Interviewer: The target is a VRR-NUC domain-containing protein from Rhodobacterales, with this sequence: MTNKKGNPEADIQRPIVKDLRRLLLPPFYVHHSANEVRAGGEQARRRQAILLGMGIHTGFSDLLVAQRLPIWERPLLLYMEVKTETGCLTPAEIEFRDLVELMGWPFVIVRSSVDALEAVTAHGFATRMKRAL

The starting nanobody, numbered sequentially, is: QVQLVESGGGSVQPGESLRLSCQASGRISSFKAMAWYRQAPGKQRELVARITSNGITEYGDSAWGRFTISRDNTRNTVYLQMTSLNVEDTAVYYCNGLLPDPRHPTTYEVYWGRGTQVTVSS

Designer: All structures and effects on binding here are computed predictions, not measurements.

Interviewer: What does E58I+Y108V do, in CDR2 and CDR3?

Designer: Predicted affinity decreases, so the starting design remains the parent. Binder Glu58 only grazes the target, whereas binder Tyr108 pairs its backbone with target strand residues Phe107 and Ile109 and rests against target Val108 and His123. The variant has no reliable pose. Losing the ring may matter, but the substitutions aren't separated.

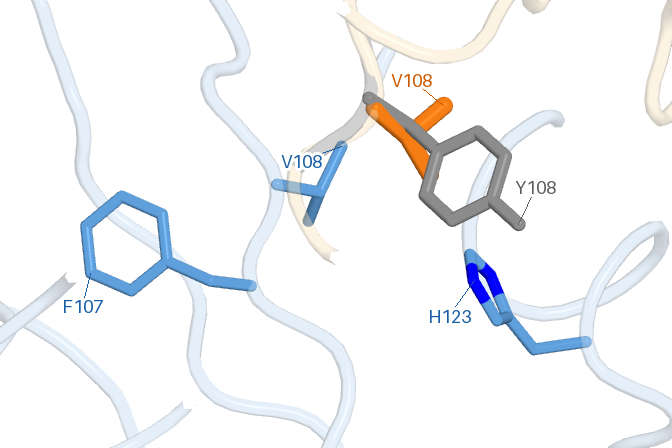
Y108V overlaid on the parent's pose near target Phe107, Val108 and His123, with the old side chain gray, the new one orange and target residues blue. Only one of the repeated predictions is pictured each time, with dashes for its possible hydrogen bonds; the discussion ignores those that don't recur across predictions.

Interviewer: And Y108L alone?

Designer: It also scores below the parent, with no dependable placement. Leucine is hydrophobic and can make the same backbone bonds, which suggests that tyrosine's broad ring matters against target Val108 and His123.

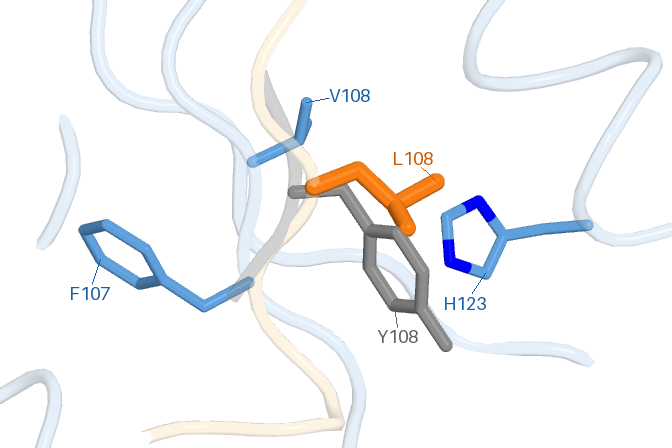
Y108L beside target Phe107, Val108 and His123.

Interviewer: What about V110A, further along CDR3?

Designer: The calculation favors it, and it becomes the parent. Alanine keeps valine's contact with target Asp115 and adds a backbone hydrogen bond to target Ile109. Binder Leu98 now meets target Ala119, though binder His104 loses its hydrogen bond to target Arg97. The smaller side chain probably lets the strands draw closer.

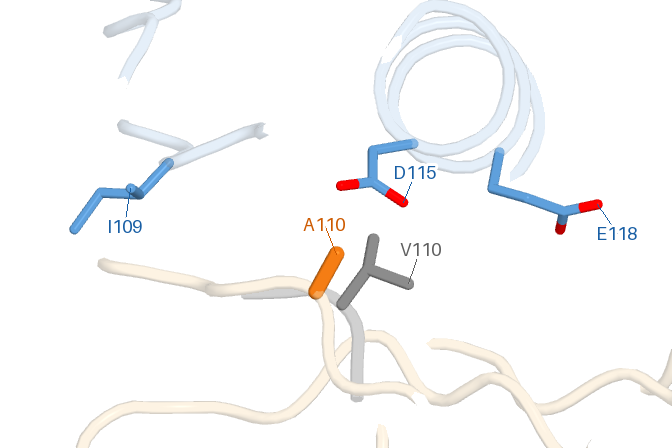
V110A with target Ile109, Asp115 and Glu118.

Interviewer: How does the neighboring E109R fare?

Designer: Predicted affinity decreases sharply. Binder Glu109 lies against target Ile109 and forms a salt bridge with target Arg111. Arginine would put two positive charges together, a likely reason why no convincing pose emerges.

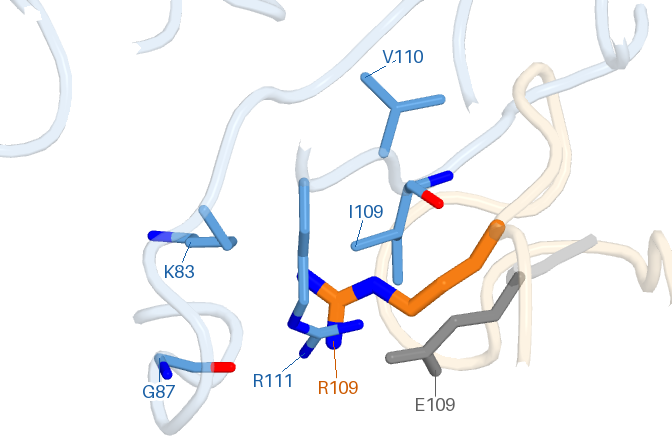
E109R overlaid on the parent's pose near target Ile109 and Arg111.

Interviewer: And the CDR3 combination H104Y+P105S+E109R?

Designer: It scores far below the parent and cannot be placed reliably. In the parent, binder His104 touches target Arg97 and hydrogen-bonds to target Glu101, which binder Pro105 just brushes. E109R is damaging alone, so we learn little about the other two substitutions.

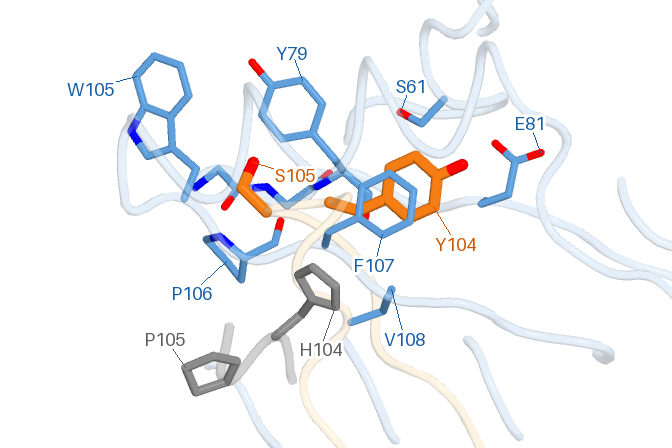
H104Y and P105S overlaid on the parent's pose near target Trp105, Pro106 and Phe107.

Interviewer: What happens with N96H+D101L, also in CDR3?

Designer: Predicted affinity increases substantially, making this the parent. Binder Asn96 hardly reaches target Asp115 and Glu118, but histidine hydrogen-bonds to the first and leans on the second. A larger hydrogen-bond donor plausibly suits this acidic helix. Binder Leu101, like the aspartate before it, only skims target Arg97, and now also target Ile109. Histidine has the clearer contacts, but neither substitution is isolated.

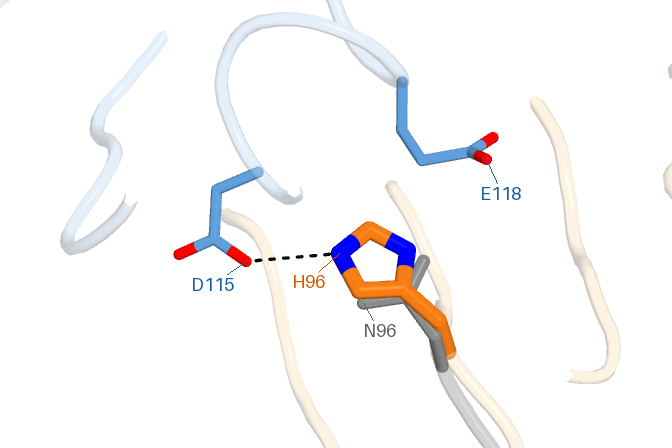
N96H beside target Asp115 and Glu118.

Interviewer: How about T106A+A110Y?

Designer: The calculation strongly disfavors it and finds no trustworthy pose. Binder Thr106 and Ala110 make backbone hydrogen bonds to target Phe107 and Ile109, respectively. Tyrosine may be too bulky where alanine scores above valine, although losing the threonine could contribute.

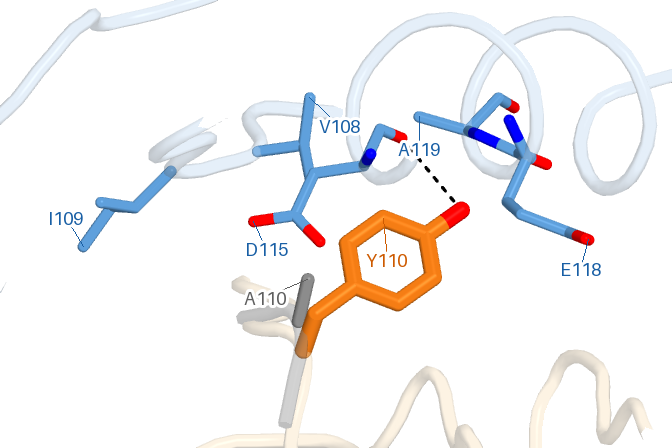
A110Y among target Val108, Ile109, Asp115, Glu118 and Ala119.

Interviewer: What comes of N54D+H104M+P105R?

Designer: It scores above the parent and replaces it. Binder position 54, in CDR2, has no persistent contact before or after. Binder Met104 gives up histidine's hydrogen bond but still lies against target Arg97 and Glu101. Binder Arg105 makes a backbone hydrogen bond to that glutamate, perhaps because it has the amide hydrogen proline lacks. Binder Thr106 also gains bonds to it, and binder Leu101 settles against target Arg97. The credit belongs to the set.

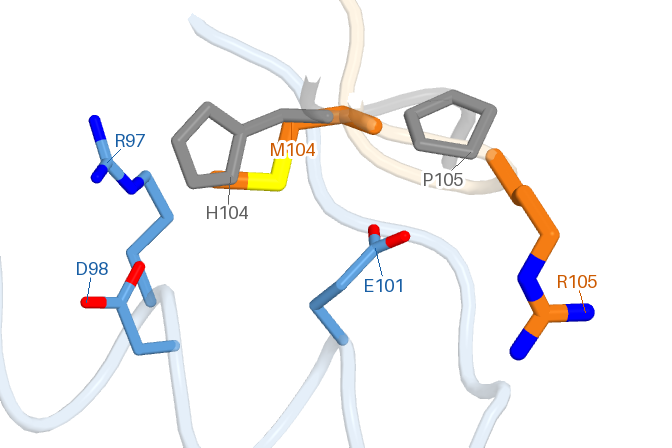
H104M and P105R with target Arg97, Asp98 and Glu101.

Interviewer: And L98F, near the start of CDR3?

Designer: Predicted affinity decreases. Leucine contacts target Ala119, while phenylalanine also reaches target Val108, Val110, Asp115 and Glu118. However, binder Tyr108 loses its packing against target Val108 and His123. The new ring seems to displace a more useful one.

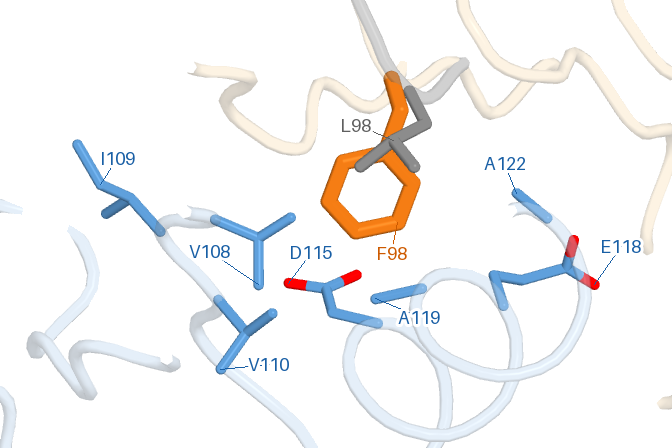
L98F among target Val108, Val110, Asp115, Glu118 and Ala119.

Interviewer: What does R50N do in CDR2?

Designer: The calculation disfavors it. Binder Arg50 forms a salt bridge with target Glu118 and touches target Thr121. The shorter, neutral asparagine manages only a hydrogen bond to Glu118. A new salt bridge from binder Glu58 to target Arg131 apparently doesn't compensate.

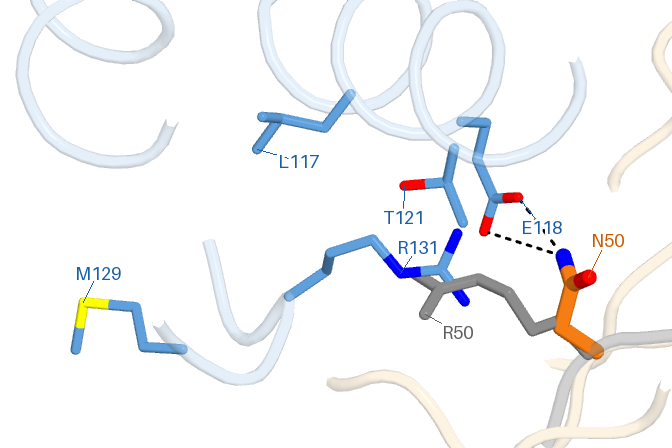
R50N near target Glu118, Thr121 and Arg131.

Interviewer: And T106M?

Designer: Predicted affinity is essentially unchanged, so the parent stays. Methionine loses threonine's side-chain hydrogen bonds to target Glu101 and the backbone of target Trp105, but extends the packing from target Gly104 to Trp105 and Pro106. The binder's backbone bonds to target Glu101 and Phe107 survive. Added packing may offset the lost polar contacts.

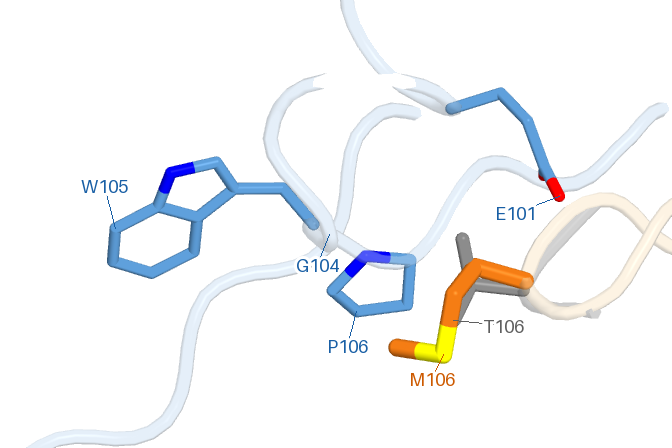
T106M with target Glu101, Gly104, Trp105 and Pro106.

Interviewer: What about Y108R?

Designer: It scores far below the parent, without a credible pose. A flexible, charged side chain presumably cannot replace the ring against target Val108 and His123, in keeping with the leucine result.

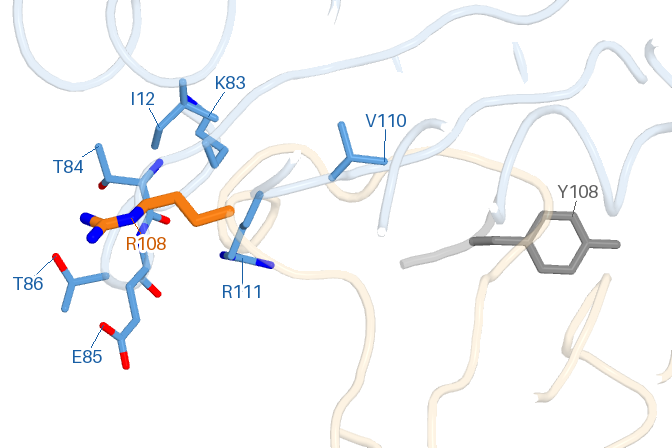
Y108R overlaid on the parent's pose near target Lys83, Val110 and Arg111.

Interviewer: How does R50H+T106Y+E109M do?

Designer: Predicted affinity decreases steeply, and the pose is uncertain. The binder gives up the residues that form salt bridges with target Glu118 and Arg111, plus the threonine hydroxyl that bonds to target Glu101. Since methionine is tolerated at binder position 106, I suspect the lost charges, though tyrosine's bulk could also matter.

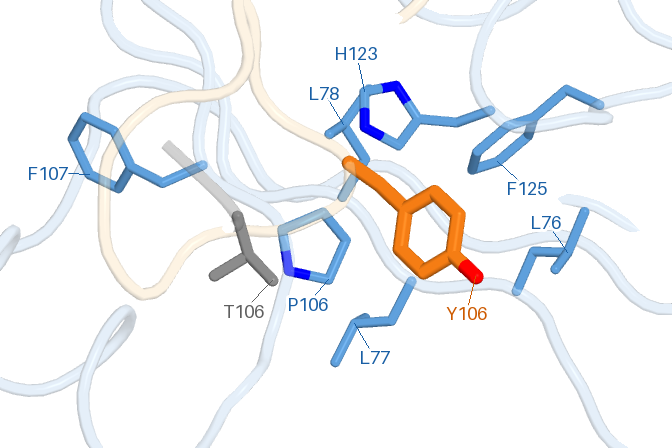
T106Y overlaid on the parent's pose near target Pro106, Phe107 and His123.

Interviewer: And T57S+L98N+T107V, across CDR2 and CDR3?

Designer: It is disfavored by the calculation. Binder Ser57 gains only glancing contact with target Arg131 and Ala132. Binder Asn98 touches target Ala122 instead of Ala119. Binder Val107 still lies against target Arg97 and Phe107 but loses threonine's hydrogen bonds to target Glu101, and binder Leu101 slips off that arginine. Either CDR3 substitution could explain the drop.

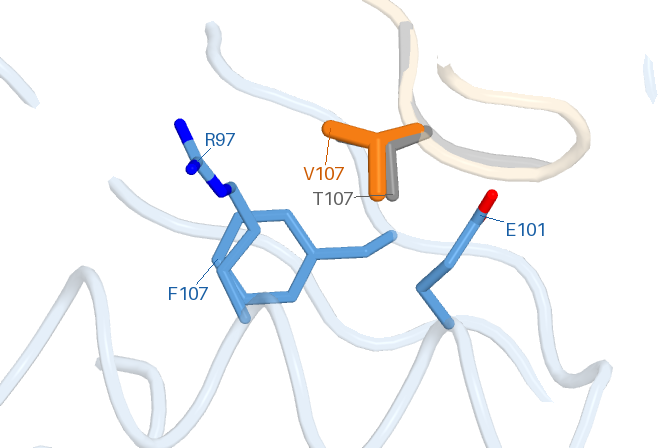
T107V beside target Arg97, Glu101 and Phe107.

Interviewer: What happens with H96N+M104H+R105P, which restores those starting residues?

Designer: It scores far below the parent. Binder Asn96 again scarcely reaches target Asp115 and Glu118. Binder His104 regains its hydrogen bond to target Glu101, but binder Pro105 and Thr106 lose theirs, and binder Leu101 stops packing against target Arg97. N54D and D101L remain, so they appear insufficient to sustain the earlier gains.

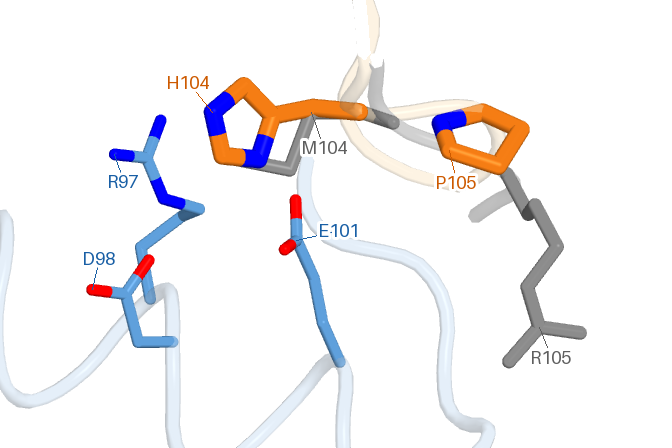
M104H and R105P with target Arg97, Asp98 and Glu101.

Interviewer: And M104Y+T106S+E109R?

Designer: Predicted affinity decreases greatly, with no reliable pose. The substitutions alter binder Met104, against target Arg97 and Glu101, and binder Thr106, with its hydrogen-bond network. But the charge reversal facing target Arg111 could suffice, so tyrosine and serine can't be judged separately.

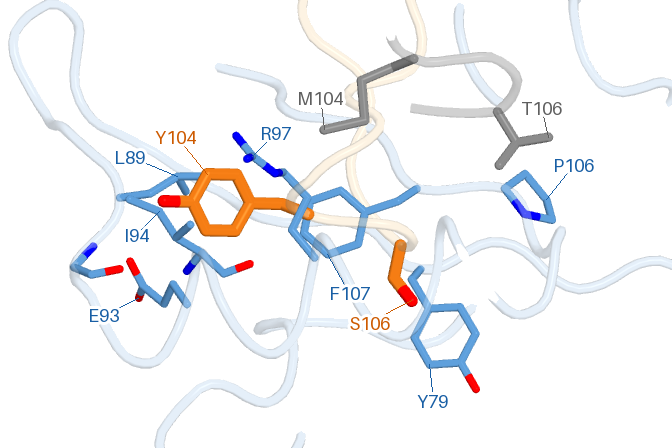
T106S and M104Y overlaid on the parent's pose near target Arg97, Pro106 and Phe107.

Interviewer: Which design is best overall?

Designer: The one carrying N54D+N96H+D101L+H104M+P105R+V110A. It scores far above the start and has a confidently predicted interface. Its sequence is: QVQLVESGGGSVQPGESLRLSCQASGRISSFKAMAWYRQAPGKQRELVARITSDGITEYGDSAWGRFTISRDNTRNTVYLQMTSLNVEDTAVYYCHGLLPLPRMRTTYEAYWGRGTQVTVSS

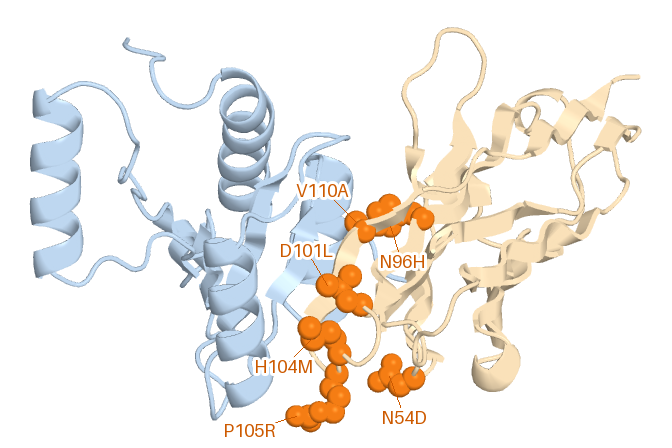
The final complex, with the target pale blue, the binder pale orange and side chains that differ from the start as orange spheres.

Interviewer: What does this target want from a binder?

Designer: The predictions favor a CDR3 that pairs its backbone with the target strand from Phe107 to Ile109. Along it, the binder does best with tyrosine at 108, an acid at 109 facing target Arg111, and a small residue at 110. Binder position 106 accepts threonine or methionine.

Around target Asp115 and Glu118, they favor hydrogen-bond donors and positive charge, supplied by binder His96 and Arg50, with framework Tyr37 and Trp112 present throughout. Near target Arg97 and Glu101, they favor binder Met104 and Arg105 as a pair, alongside Thr107, with backbone groups free to bond to the glutamate.

They disfavor reversing the charge at binder 109, replacing Tyr108 with leucine or arginine, and swapping Arg50 for asparagine. Extra bulk at binder 98, and probably at 110, is also best avoided, since added contacts can cost the ones that hold CDR3 against the strand.